The target is an RTX toxin-activating lysine-acyltransferase from Pseudomonadota.

Target sequence: MHFGNLEIIAPEQFDEPWNEATVFGSAVWLWMQSAVHRDAPLHTLSALLLPAIKQRQFMLASEQGTPVFYMAWMNLSAEAERRYLDNPPVCMPEADWNSGERLWISDWVAPFGHTRQLSKLVLGRLWAQRIGRHLGHRGNERGLSVKTWQGIGVLPAEARAWFATHPLLQVS

Starting nanobody, numbered sequentially along the chain: QLQLVESGGGLVQAGGSMRLSCAASRNIVLYLMGWHRQAPGKQRELVAKIKADITNYADSVKGRFTISRDNTKNTVYLQMNSLKVEDTAVYYCAAVSYFSGHDYWGQGTQVTVSS

In silico complex, binder last:
């Protein structure tokens, strides 16, 4: 699939030939370009990259044959979501990656500045009717926090209703 | 290598308050941070942990203890209120890397709650 000057591989959305090892290598290439990711130990990549790739829960964008963007997601049950929030990402069991209806962006790698362009494709087209969460920065000094997102086709009231029935934490 | 140094322990009377600090040798944004404790003759147990802005507590300390972090100071805190004699333990700061799963431990700080 093409989106402007970008060549998109997204097996969940498009029935086009692709190669698992090529996508894995491209994701590793992009991780090396990312200050957040480049220090990850090699031995952990099978836990952090392969579950999404094997389950077709990824999107890879290339520009003239060069990888420029990678994203991955999880479809979590409530229990898998609790495990995700309670544990380091590397400890995520493979079975949890596609265990329920709670959509989470698990990885977003745009080392060359494609975030705005790819956000338009994802939220404006591919996930126009989807609702989910991710761990995002509030700024480097504030650290990570849980952020929500919704596709362009989702009304604010629908999103509020969905999140109200799918809460993250029980305050005890 | 991430190094963790606890401080703030000591002697306190039952019903009192105490704040523990854990200084990390590098940025902690991509670490699951936590406090564990080990009372004499007991197994080490989780007290509290924090991932991003999500906190979790052992049932025995819920409502009395609060974990927080200051990423600009690479520091994690444990505010302990309404202390009980059974809170007497060595308290350890722990960190688990998001990407490696490797855990790091501090040397511990003694907290003693007297009646």

All structures and effects on binding here are computed, and none has been measured.

## Candidate 1: Ser100

Here's the takeaway for arginine in place of the nanobody's Ser100: predicted binding deteriorates. This CDR3 serine rests against target Pro41. Arginine keeps that contact and adds a hydrogen bond to the backbone of target Asp39, so the contacts alone do not explain the loss. The starting design remains the parent, the best design so far and the basis of the next candidate.

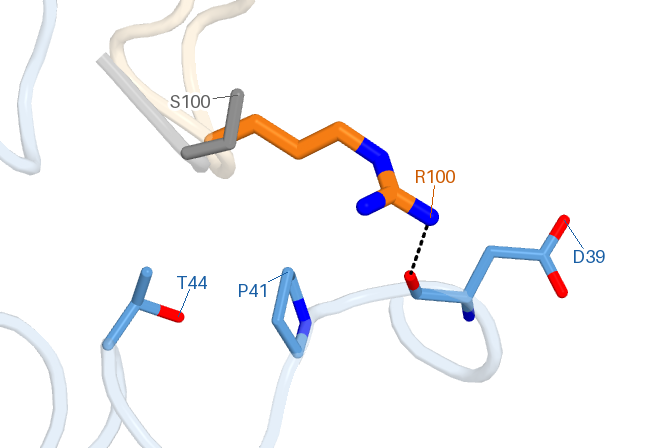
Arginine (orange) in place of Ser100 (gray), with target Asp39, Pro41 and Thr44 (blue). The close-ups each come from a single predicted structure, whose polar contacts are dashed; the description keeps to bonds found in a majority of the models.

## Candidate 2: Leu32

In simulations of the complex, the variant with phenylalanine in place of Leu32 is predicted to bind far less favorably than the parent. Leucine, in CDR1, fits against target Asn87 and Pro88. With phenylalanine, no reliable binding arrangement emerges, which suggests too little room for a rigid ring.

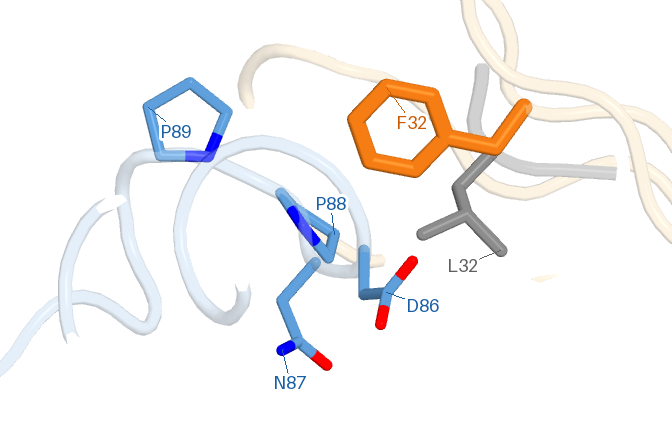
Phenylalanine in place of Leu32, with target Asn87 and Pro88.

## Candidate 3: Asn56 and Gly101

If glutamine in place of Asn56 is tested together with aspartate in place of Gly101, the pair is expected to come out far behind the parent. Asn56 in CDR2 hydrogen-bonds to target Asp86, while Gly101 in CDR3 grazes target Val90. The variant cannot be placed with confidence. A longer amide might misalign the bond, or a charge might sit poorly beside valine, but the effects cannot be separated.

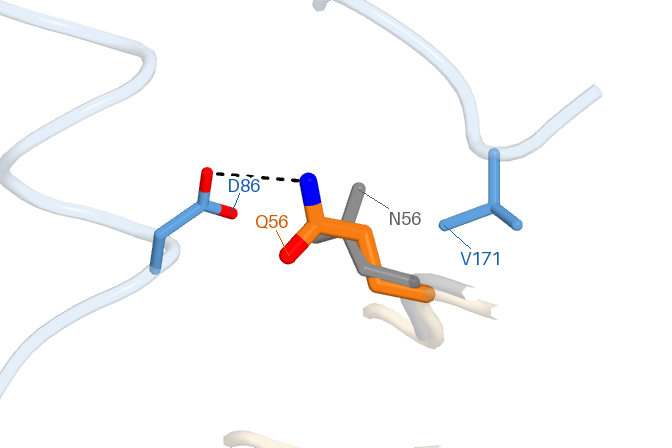
Glutamine in place of Asn56, with target Asp86 and Val171.

## Candidate 4: Ile54

The takeaway for leucine in place of Ile54 is that predicted binding deteriorates sharply. This CDR2 isoleucine lies against target Val146, whereas leucine yields no dependable complex. The two are alike in size and hydrophobicity, so the position of the branch probably matters.

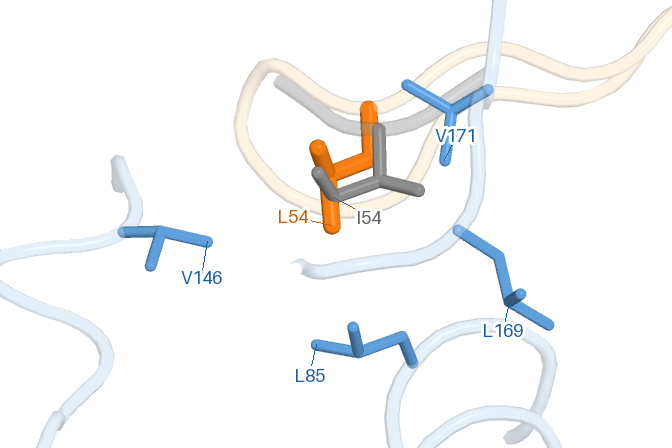
Leucine in place of Ile54, with target Leu85 and Val146.

## Candidate 5: Ser97 and Phe99

In simulations, the variant with arginine in place of Ser97 and methionine in place of Phe99 has much less favorable computed binding than the parent. In CDR3, Ser97 only brushes target Pro88 and Val90, but Phe99 nestles among target Val36, His37, Ala40 and Leu48. The variant's placement is uncertain. Losing the ring is a plausible cause, though the bulky, charged arginine could also be responsible.

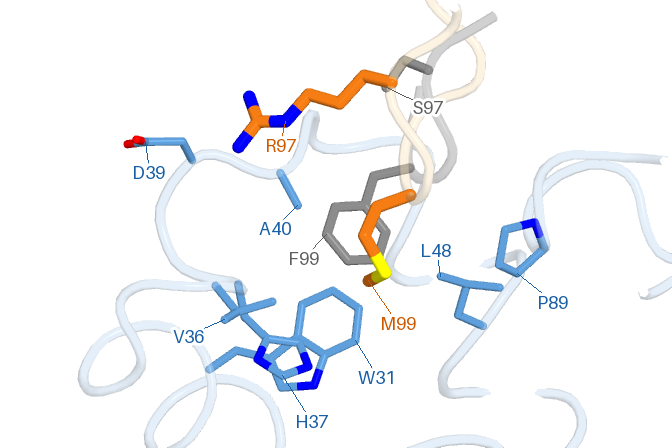
Arginine in place of Ser97 and methionine in place of Phe99, with target Val36, His37, Ala40 and Leu48.

## Candidate 6: Asp53

If tryptophan in place of Asp53 is tested, it is predicted to trail the parent by a wide margin. This CDR2 aspartate forms a salt bridge with target Arg138, touches target Ser145 and hydrogen-bonds to the target's Val146 backbone. Tryptophan gives no credible arrangement, perhaps because it trades a compact charged group for a large neutral one.

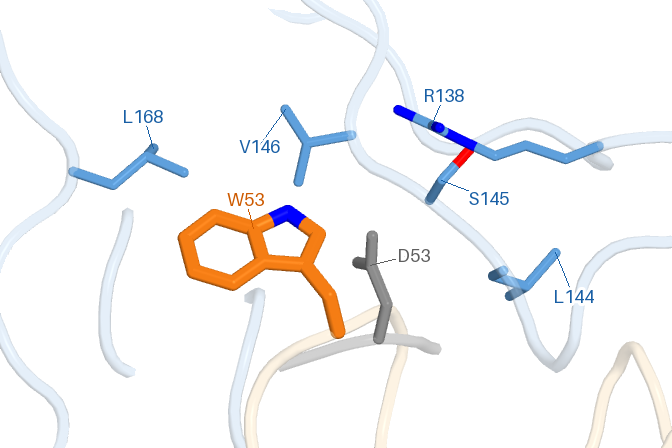
Tryptophan in place of Asp53, with target Arg138, Ser145 and Val146.

## Candidate 7: Leu30

Here's the takeaway for tyrosine in place of Leu30: predicted binding improves greatly. Leucine, in CDR1, contacts target Val36. Tyrosine keeps that contact, reaches target Leu144 and hydrogen-bonds to target His137. A ring tipped with a hydroxyl seems to suit this nonpolar patch with its polar neighbor. This candidate becomes the parent.

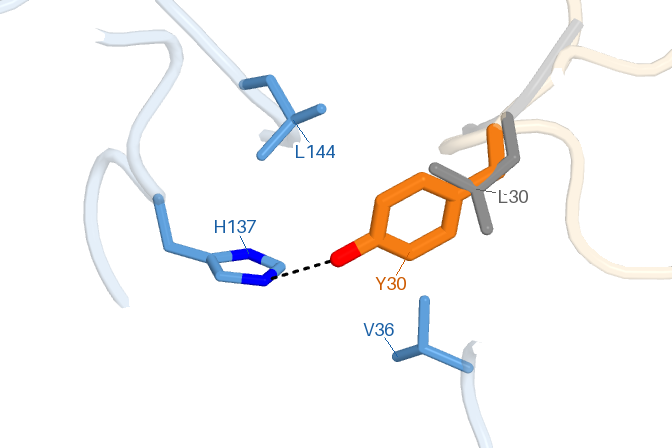
Tyrosine in place of Leu30, with target Val36, His137 and Leu144.

## Candidate 8: Leu32

In the modeled complex, the variant with tyrosine in place of Leu32 is predicted to bind far less favorably than the parent. Leucine's fit against target Asn87 and Pro88 gives way to an unresolved placement. As with phenylalanine, an aromatic ring appears too large here.

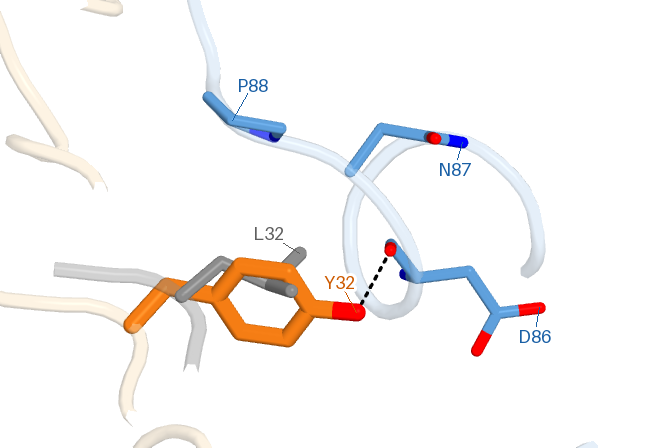
Tyrosine in place of Leu32, with target Asp86, Asn87 and Pro88.

## Candidate 9: Leu32

If valine in place of Leu32 is tested, it is expected to come out ahead of the parent. Valine stays against target Pro88 but leaves Asn87, and the nanobody's Asn71 stops packing against target Arg142. These losses do not explain a gain, although limited space would account for all the variants at this position. Val32 joins Tyr30 in the new parent.

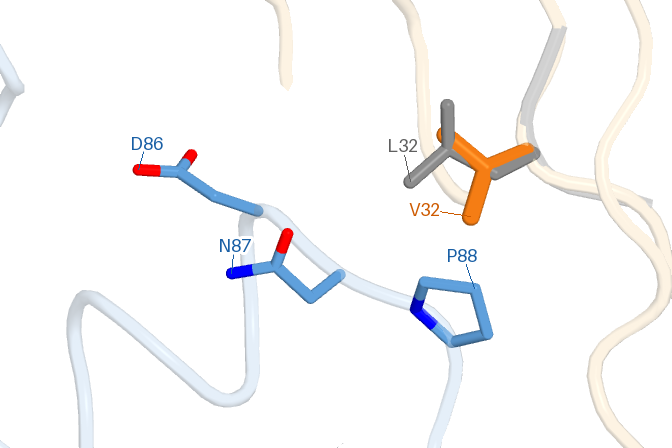
Valine in place of Leu32, with target Asp86, Asn87 and Pro88.

## Candidate 10: Ala52

For tyrosine in place of Ala52, the takeaway is a steep fall in predicted binding. The methyl group of this CDR2 alanine sits against target Leu144. Tyrosine leaves no trustworthy model of the complex, probably because the surfaces lie too close to admit a ring.

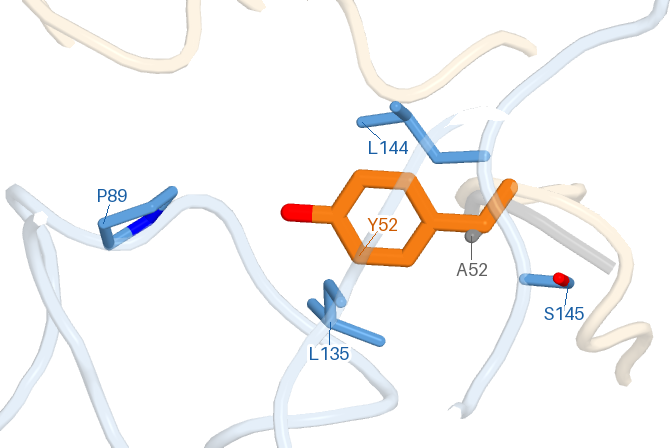
Tyrosine in place of Ala52, with target Leu135, Leu144 and Ser145.

## Candidate 11: Tyr30 and Ser100

In simulations, the variant with isoleucine in place of Tyr30 and glycine in place of Ser100 is predicted to bind less favorably than the parent. Isoleucine retains target Val36 but loses Leu144 and His137, and glycine only skims target Pro41. The nanobody also shifts: its Val29 moves from target Gly143 and Leu144 to His137, and its Asp53 gains hydrogen bonds to target Ser145. Losing tyrosine's reach may contribute, but neither substitution is isolated.

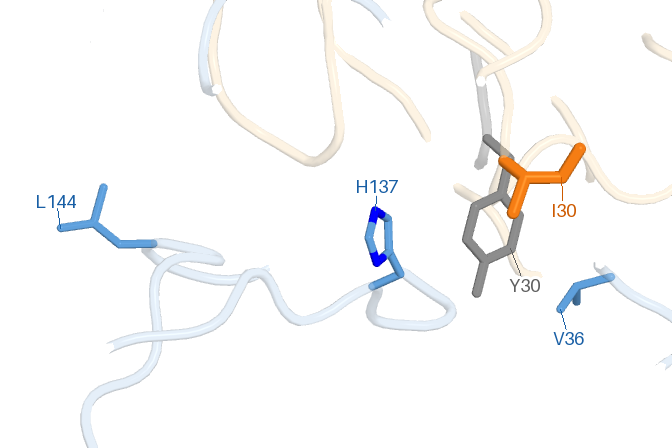
Isoleucine in place of Tyr30, with target Val36, His137 and Leu144.

## Candidate 12: Tyr98

If methionine in place of Tyr98 is tested, it is predicted to fall behind the parent. Either side chain contacts target Pro89 from CDR3, but with methionine the backbone hydrogen bond to target Val90 disappears. So does the one between nanobody Asp53 and target Leu144. An aromatic ring may help hold the loop's backbone in position.

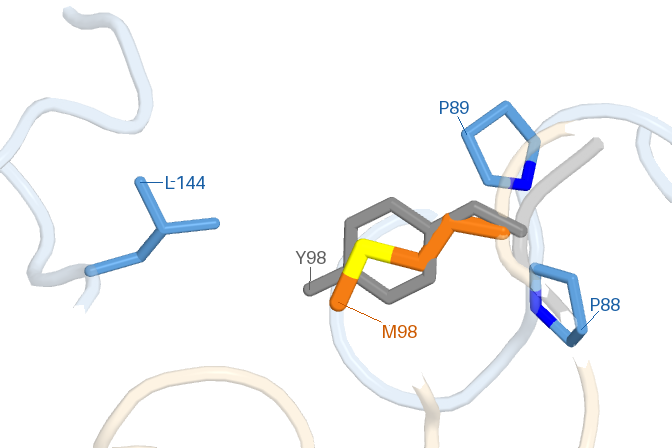
Methionine in place of Tyr98, with target Pro88, Pro89 and Leu144.

## Candidate 13: Ala52

Here's the takeaway for valine in place of Ala52: predicted binding weakens. Valine extends alanine's contact with target Leu144 to Leu135 and Ser145. However, nanobody Asp53 loses contacts with target Leu144 and Ser145, and nanobody Ile54 leaves target Val146. Even modest bulk appears to push the neighboring residues off this target strand.

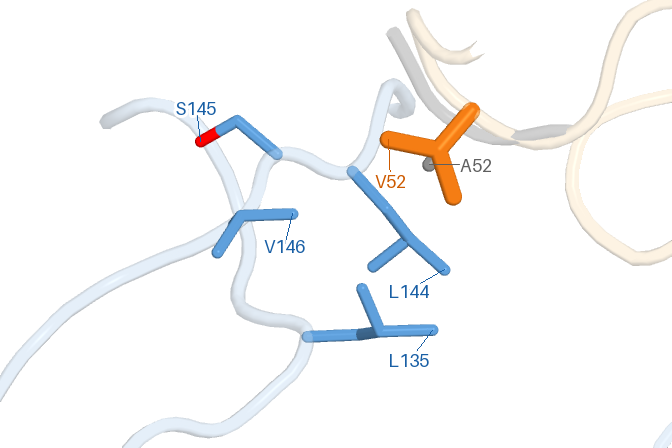
Valine in place of Ala52, with target Leu135, Leu144, Ser145 and Val146.

## Candidate 14: Tyr30

Judging from the simulated complex, the variant with leucine in place of Tyr30 is expected to bind less favorably than the parent. Leucine scarcely reaches target Val36 and Leu144, and its side chain cannot hydrogen-bond to target His137. This reversal supports the value of tyrosine with Val32 also present.

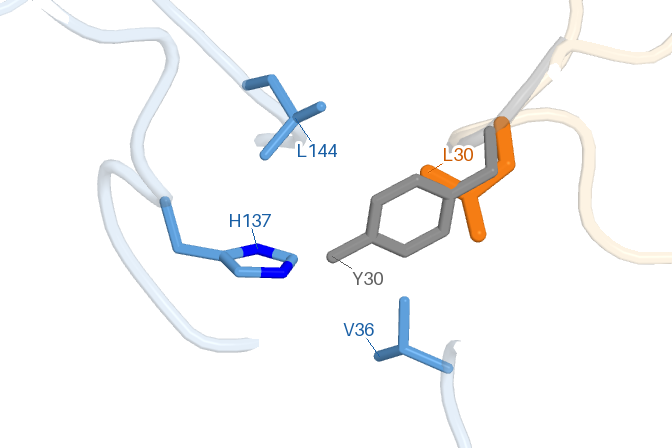
Leucine in place of Tyr30, with target Val36, His137 and Leu144.

## Candidate 15: Ser97

If phenylalanine in place of Ser97 is tested, it is expected to come out about level with the parent. Serine's glancing contact with target Pro88 and Val90 is replaced by packing against target Asp39. A nonpolar ring presumably gains little beside an acidic residue. The parent keeps serine.

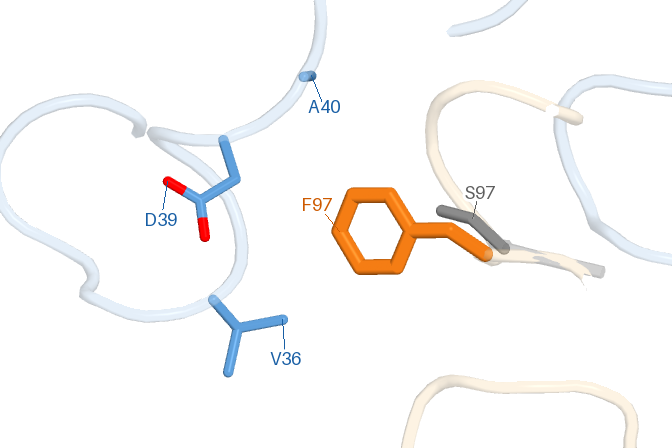
Phenylalanine in place of Ser97, with target Val36, Asp39 and Ala40.

## Candidate 16: Tyr98 and Phe99

The takeaway for tryptophan in place of both Tyr98 and Phe99 is that predicted binding improves. Both positions keep their earlier contacts. Trp98 also reaches target Leu135 and Leu144, while Trp99 meets target Trp31 and hydrogen-bonds to the target's Val36 backbone. The larger rings probably cover these mostly nonpolar surfaces more fully, and the indole NH supplies a donor that phenylalanine lacks. The gain belongs to the pair, and both are kept.

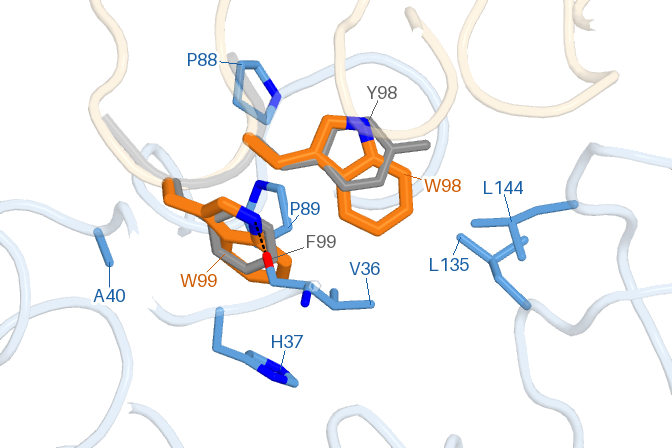
Tryptophan in place of Tyr98 and Phe99, with target Val36, His37, Pro89, Leu135 and Leu144.

## The resulting design

Candidate 16 is the best overall. It carries Tyr30, Val32, Trp98 and Trp99, and is predicted to bind far better than the starting nanobody.

Final sequence: QLQLVESGGGLVQAGGSMRLSCAASRNIVYYVMGWHRQAPGKQRELVAKIKADITNYADSVKGRFTISRDNTKNTVYLQMNSLKVEDTAVYYCAAVSWWSGHDYWGQGTQVTVSS

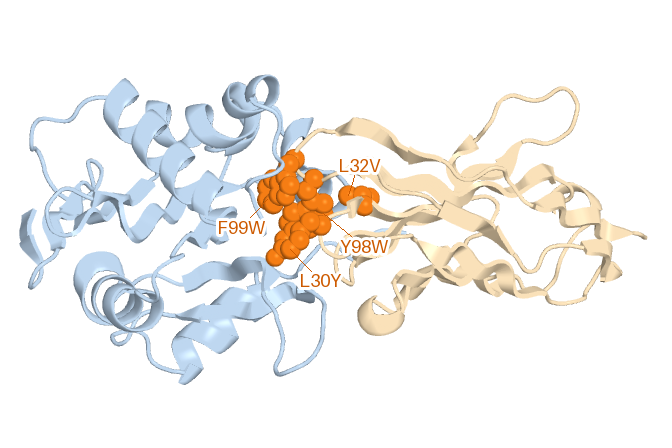
The final complex, with the target pale blue, the nanobody pale orange and the side chains that differ from the start as orange spheres.

## What the predictions favor

The predictions favor large aromatic side chains where the target offers nonpolar surface within reach. Nanobody Tyr30 spans target Val36 and Leu144, although its hydrogen bond to His137 is absent from the final model. Tryptophans at nanobody positions 98 and 99 together cover the target patches around Pro89 and Val36, with backbone hydrogen bonds to target Val90 and Thr44.

Where the fit seems close, they favor small nonpolar residues on the nanobody: valine at 32 and alanine at 52. They also favor keeping Asp53 and Ile54 against the target strand at Ser145 and Val146. The nanobody's Lys49, Lys51 and Asn56 supply hydrogen bonds around target Tyr84 to Asn87, though none is varied alone.

On the nanobody, the predictions argue against rings at 32, 52 or 53, leucine at 30 or 54, methionine at 98 and arginine at 100. Added bulk appears most useful where it reaches new nonpolar surface and leaves neighboring contacts intact.